# Fitting a minibinder to an adenine-specific DNA methyltransferase

A largely helical protein surface that mixes nonpolar and charged side chains poses a double problem: a binder must shield the nonpolar groups from water without burying charges that have no partner. Here that surface belonged to a site-specific DNA-methyltransferase (adenine-specific) from Pseudomonadota, and the binder had 71 residues. Nothing was measured experimentally; all structures and binding effects were predicted by computation.

Target sequence: MAQHAAAESRGAALAAFKKTFRELAPYKHRYEVFKDFVTMAACSLHNSLHKDPAREEEYLAIIAGYKKPDQEAFPKLMAHLVMALDSEPRDILGPLYMELEIANKDAGQFFTPPELSELMANLTFGDMLGRLDSQPFITAGEPACGGGGMILALVKVMTRAGHDPARKLWVQAIDVDRLAALMCYVQLSLWNVPAEIIVGNTLSWDIREVWYTPAHHMGLWKYRLRRTENSLEVEISATERPAHKTPPPEPTTPLTQRTPEPPAVKPSQLGFDF

Starting binder: MSAAERFLERLRRGDGSITLFDLLKFAARLVVEGRNEEAVERYREAVDLFSENNGVSISESSPRIFYFRIR

Each variant was made from, and compared with, the best design so far, called the parent sequence. All edits were to the binder.

## V32I, F50T and P63V

Predicted affinity following V32I, F50T and P63V decreased relative to the starting binder. Ile32 sat more closely against target Ala79 and His80, but Thr50 lost the contact that phenylalanine had made with target Met218. The binder also shifted, separating its Asn54 from that methionine and its Val56 from target Leu49. These losses may have outweighed the gains.

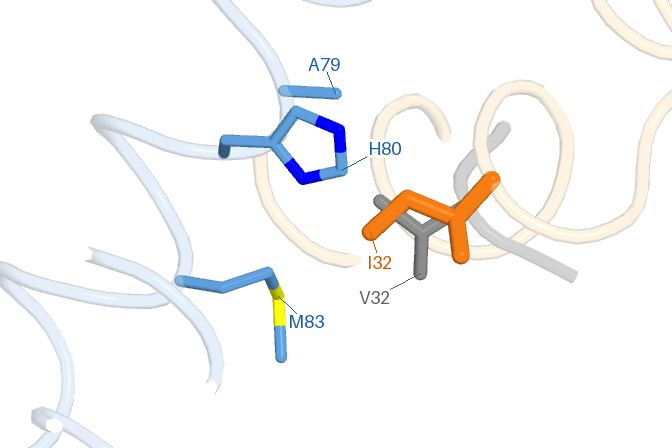
V32I beside target Ala79, His80 and Met83, with the old side chain gray, the new one orange and target residues blue. Dashes in these pictures mark polar contacts in a single prediction; only those that persist from model to model count as bonds in the text.

## F21R, V32L, S59T and I65F

Modelling F21R, V32L, S59T and I65F suggested better binding, and this variant became the parent sequence. In binder helix 2, Phe21 had covered a mostly nonpolar target patch that included Asp86. Arg21 kept contact with target Trp191 while forming a salt bridge to Asp86 and a hydrogen bond to its backbone, plausibly a better chemical match. Leu32 settled against target Ala79 and His80, Thr59 met target Lys51, and Phe65 reached target Pro75. No single edit could be credited.

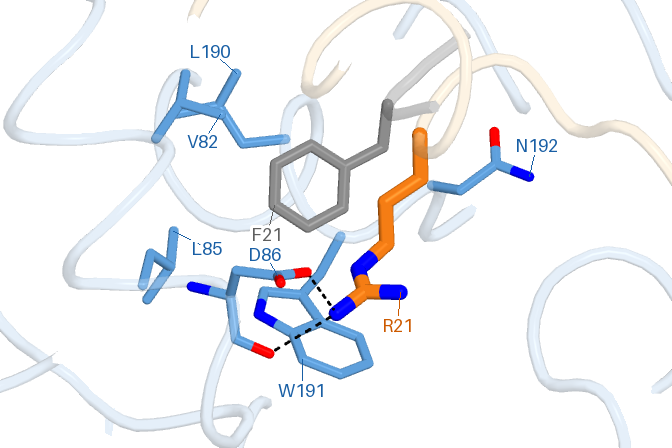
F21R among target Val82, Leu85, Asp86, Leu190, Trp191 and Asn192.

## L24Y, S57E and R69A

After L24Y, S57E and R69A, the modelled interface was plausibly more stable, and all three were carried forward. The edited residues' contacts did not explain this: Tyr24 lay against target Leu45 and Leu190 as leucine had, Glu57 remained peripheral, and Ala69 gave up a salt bridge to target Glu56. A shift in the binder's position may have helped, bringing its Arg21 to target Asn192 and its Phe65 to target Met78.

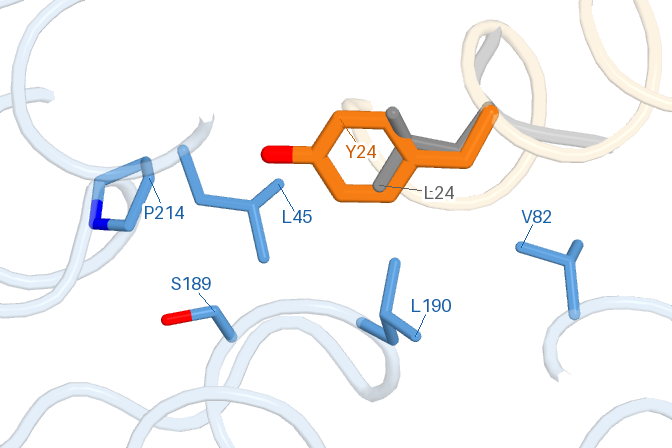
L24Y near target Leu45, Val82 and Leu190.

## L20A, R21K, A28I and F66Y

In this binder, L20A, R21K, A28I and F66Y sharply reduced predicted binding. No reliable bound arrangement emerged, leaving only the old contacts to interpret. Shortening Leu20 probably sacrificed packing against target Pro214 and Met218, while isoleucine may have crowded the spot where Ala28 had faced target Ala79 and Val82.

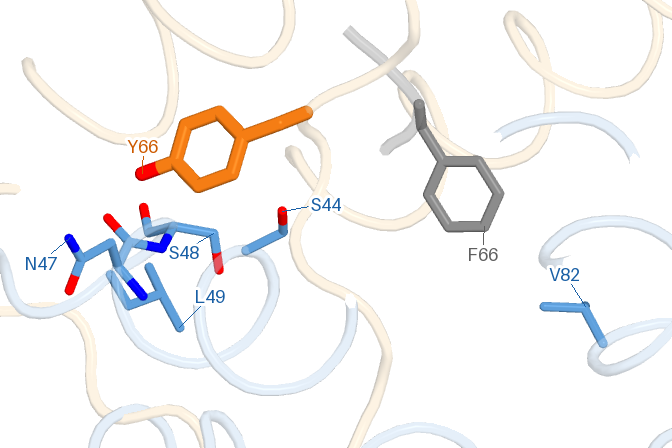
F66Y near target Ser44, Ser48 and Val82, with the variant overlaid on the parent's pose.

## R64K and F65I

Predicted binding with R64K and F65I held about level, and the parent sequence was kept. In binder helix 4, Lys64 preserved arginine's salt bridge to target Glu56 and its packing against target Tyr59. Phe65 had touched target Leu45 and Met78; Ile65 traded the former for target Phe37, Met40, Ala41 and Ser44. A wider set of contacts thus brought no evident advantage.

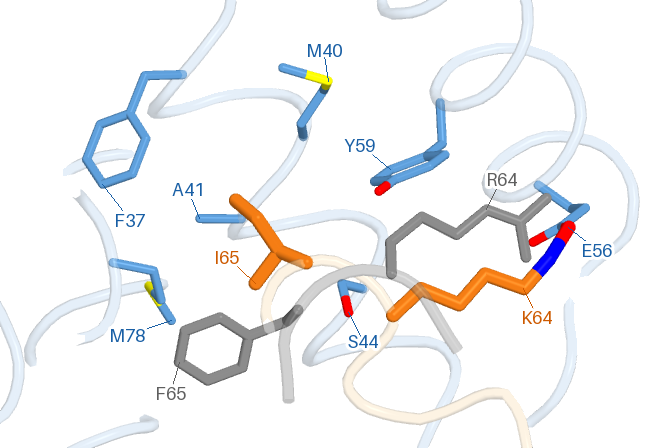
F65I and R64K with target Phe37, Ser44, Glu56, Tyr59 and Met78.

## A28E, V56T, F65L and F68W

The computed interface for A28E, V56T, F65L and F68W was likely far worse than that of the parent sequence. The binder could not be placed with confidence. Glu28 may have forced bulk and charge against nonpolar target Ala79 and Val82, and Thr56 introduced a hydroxyl where valine had touched target Leu49 and Met218.

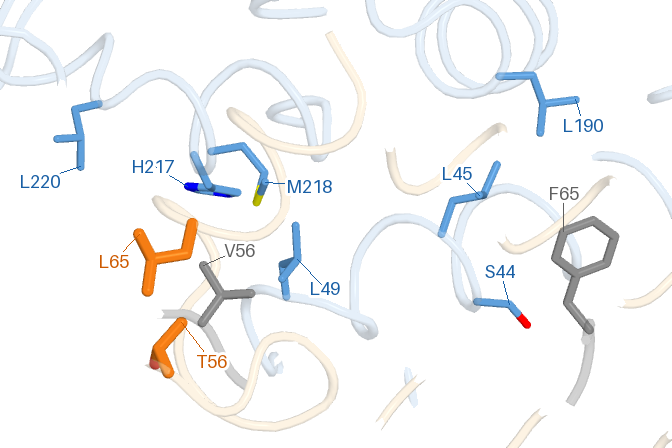
F65L and V56T near target Leu45, Leu49 and Met218, with the variant superimposed on the parent's pose.

## L20F, R21F, Y24L and L32V

Following L20F, R21F, Y24L and L32V, expected affinity fell far below that of the parent sequence. Three of these edits restored starting residues. Phe21 lost the polar bonds to target Asp86, while Leu24 and Val32 only grazed surfaces that their larger predecessors had covered. Phe20 exchanged target Met218 for Ser48. Together, the changes probably loosened binder helix 2.

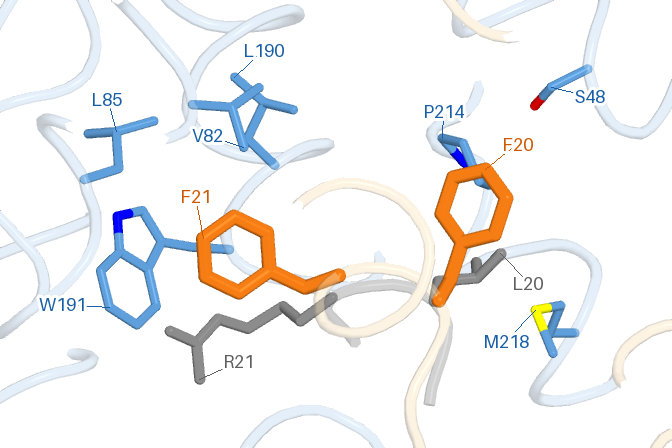
R21F and L20F near target Ser48, Leu190, Trp191 and Pro214.

## L20A, K25I, A28T and S61L

Evaluating L20A, K25I, A28T and S61L pointed to much poorer predicted binding. The modelled complex was too uncertain to assign contacts. Isoleucine could not reproduce the salt bridge from binder Lys25 to target Asp86, however, and once again binder Leu20 had been trimmed and Ala28 enlarged.

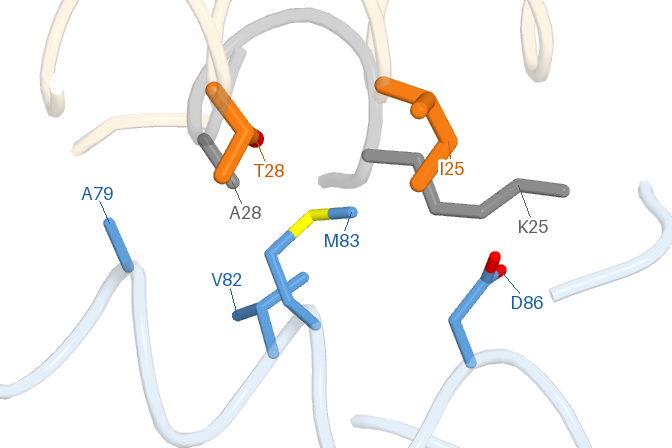
A28T and K25I beside target Ala79, Val82, Met83 and Asp86.

## Y24M, V31Q and S61Q

The predicted interface after Y24M, V31Q and S61Q was plausibly less stable. Met24 retained target Leu190 but lost Leu45. Gln31 touched target Pro75, Lys76 and Ala79 as valine had, perhaps at the cost of partly burying an amide. Gln61 gained target Lys51 as binder Thr59 lost it, and binder Leu20 parted from target Met218.

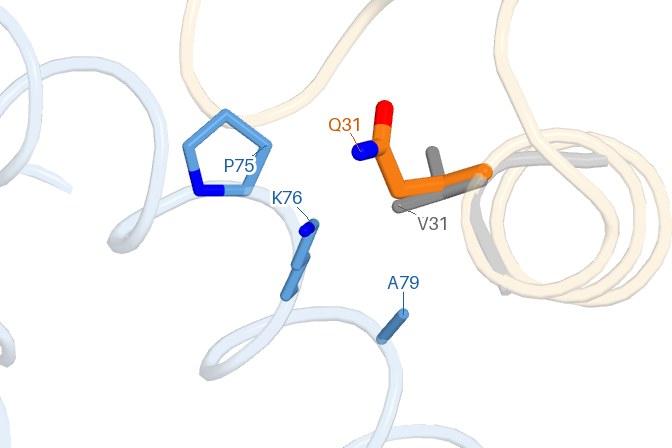
V31Q beside target Pro75, Lys76 and Ala79.

## Y24D, A28F and I58V

Together, Y24D, A28F and I58V greatly weakened computed binding. No dependable binding geometry was found. Aspartate was probably a poor substitute for a ring lying against target Leu45 and Leu190, since leucines cannot compensate a charge removed from water. Phe28 may also have lacked room.

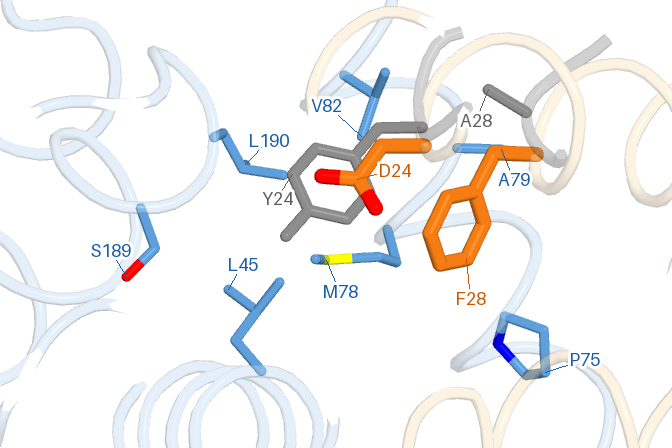
A28F and Y24D with target Leu45, Ala79, Val82 and Leu190.

## K25M, A28W and I58Q

Modelled binding with K25M, A28W and I58Q worsened greatly. The binder's placement was again unresolved, and each edit offered a possible cause. Met25 removed a charge paired with target Asp86, Trp28 put the largest side chain in alanine's place, and Gln58 made polar a loop position that had rested on target Leu49.

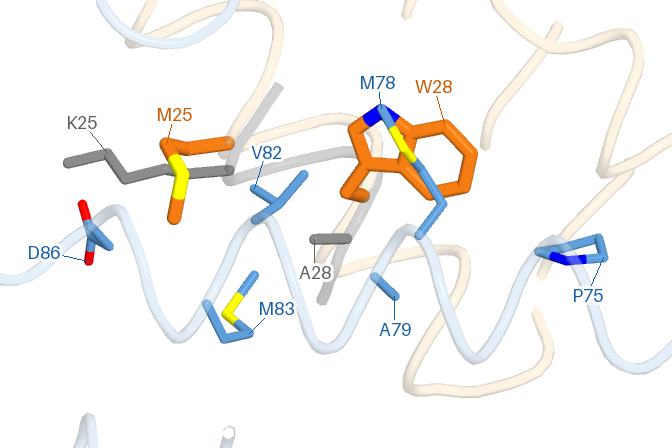
A28W and K25M near target Ala79, Val82 and Asp86.

## Y24K, A28M, F50H and R64P

For Y24K, A28M, F50H and R64P, the predicted interface was likely much poorer than that of the parent sequence. The binder docked differently: Lys24 left target Leu45 and Leu190 to pair with Asp86, and Met28 extended to target Met83. His50 lost target Met218, and Pro64 lost target Glu56 and Tyr59. Proline may also have distorted binder helix 4.

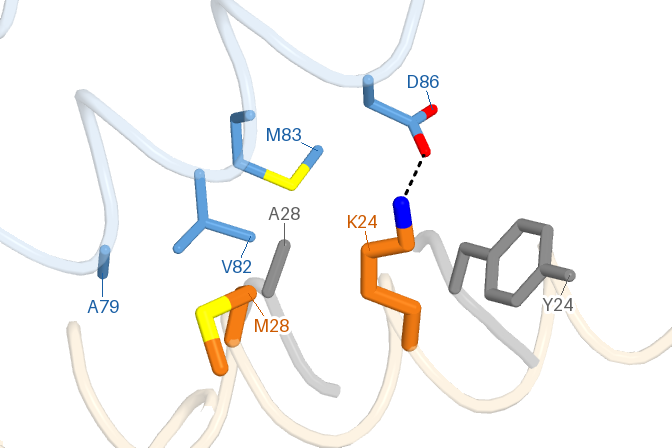
Y24K and A28M near target Val82, Met83 and Asp86, with the old binder overlaid on the new pose.

## A28Y, V56M and F68L

Computed affinity following A28Y, V56M and F68L dropped steeply relative to the parent sequence. Yet Tyr28 added target Met78, Met56 kept valine's partners, and Leu68 packed against target Tyr59 and Ile63. Apart from a lost backbone hydrogen bond between binder Thr59 and target Ser48, the contacts offered little explanation.

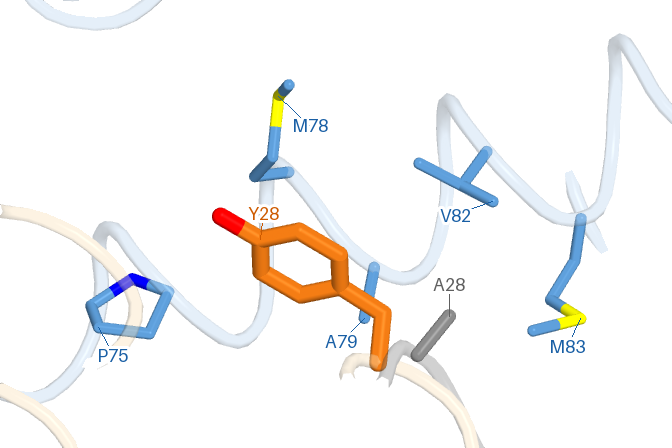
A28Y beside target Met78, Ala79 and Val82.

## R21F and F65I

Modelling R21F and F65I suggested poorer binding. Phe21 replaced arginine's salt bridge and hydrogen bond to target Asp86 with packing alone, while Ile65 again reached target Phe37, Ala41 and Ser44. Because F65I had been tolerated alongside R64K, losing Arg21 was the likelier cause, although it was not tested alone.

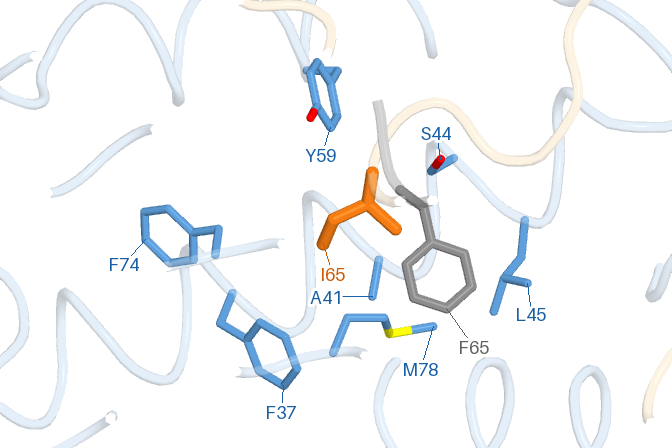
F65I among target Phe37, Ala41, Ser44, Leu45 and Met78.

## S61A and S62L

After S61A and S62L, the computed interface was plausibly more stable, and both edits were kept. The two serines in binder helix 4 had only brushed the target. Ala61 now rested against target Asn47, while Leu62 and binder Thr59 packed against target Ser48. Closer packing may have helped, as may the greater helix propensity of alanine and leucine.

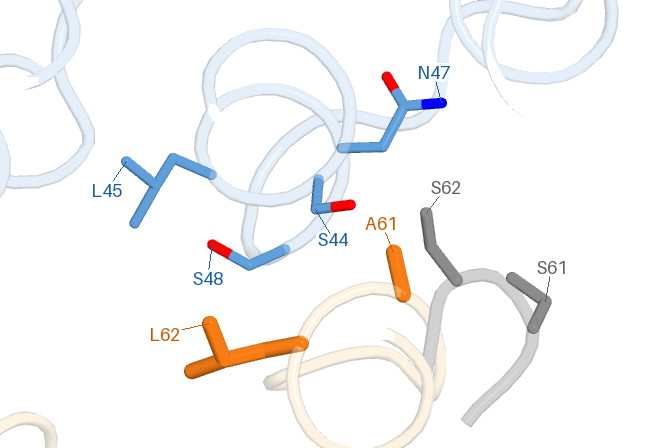
S61A and S62L near target Asn47 and Ser48, with the old binder superimposed on the new pose.

## The final design and what the target wants

The best design carried F21R, L24Y, V32L, S57E, S59T, S61A, S62L, I65F and R69A, and was predicted to bind far better than the start, with a confidently modelled interface.

Final binder: MSAAERFLERLRRGDGSITLRDLYKFAARLVLEGRNEEAVERYREAVDLFSENNGVEITEALPRFFYFAIR

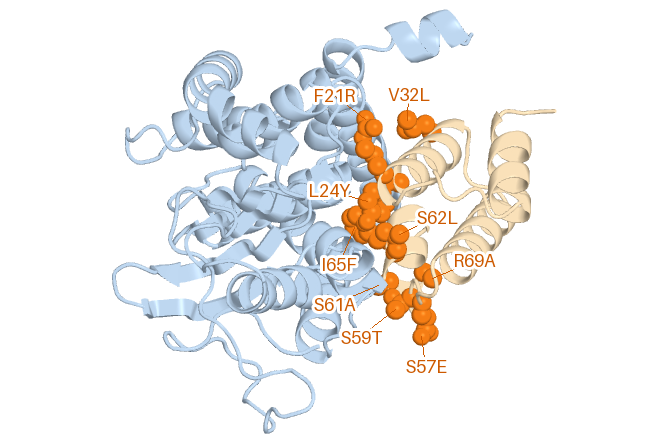
The final complex, with the target pale blue, the binder pale orange and side chains that differ from the start as orange spheres.

Along binder helix 2, the predictions favored positive Arg21 and Lys25 beside target Asp86, aromatic Tyr24 over target Leu45 and Leu190, and aliphatic residues at 20, 31 and 32. They also favored keeping Ala28 small: every larger replacement came in a variant that fared far worse, though always with other edits.

Elsewhere, the favored binder covered target Met218 and Leu49 with its nonpolar Phe50 and Val56, and met target Asn47 and Ser48 through Thr59, Ala61 and Leu62. Binder position 64 suited a positive charge near target Glu56, and position 65 a sizeable hydrophobic side chain. Although no edit was tested singly, the predictions argued against bulk at binder position 28, charge at 24, polar residues at 50, and removal of the charges facing target Asp86.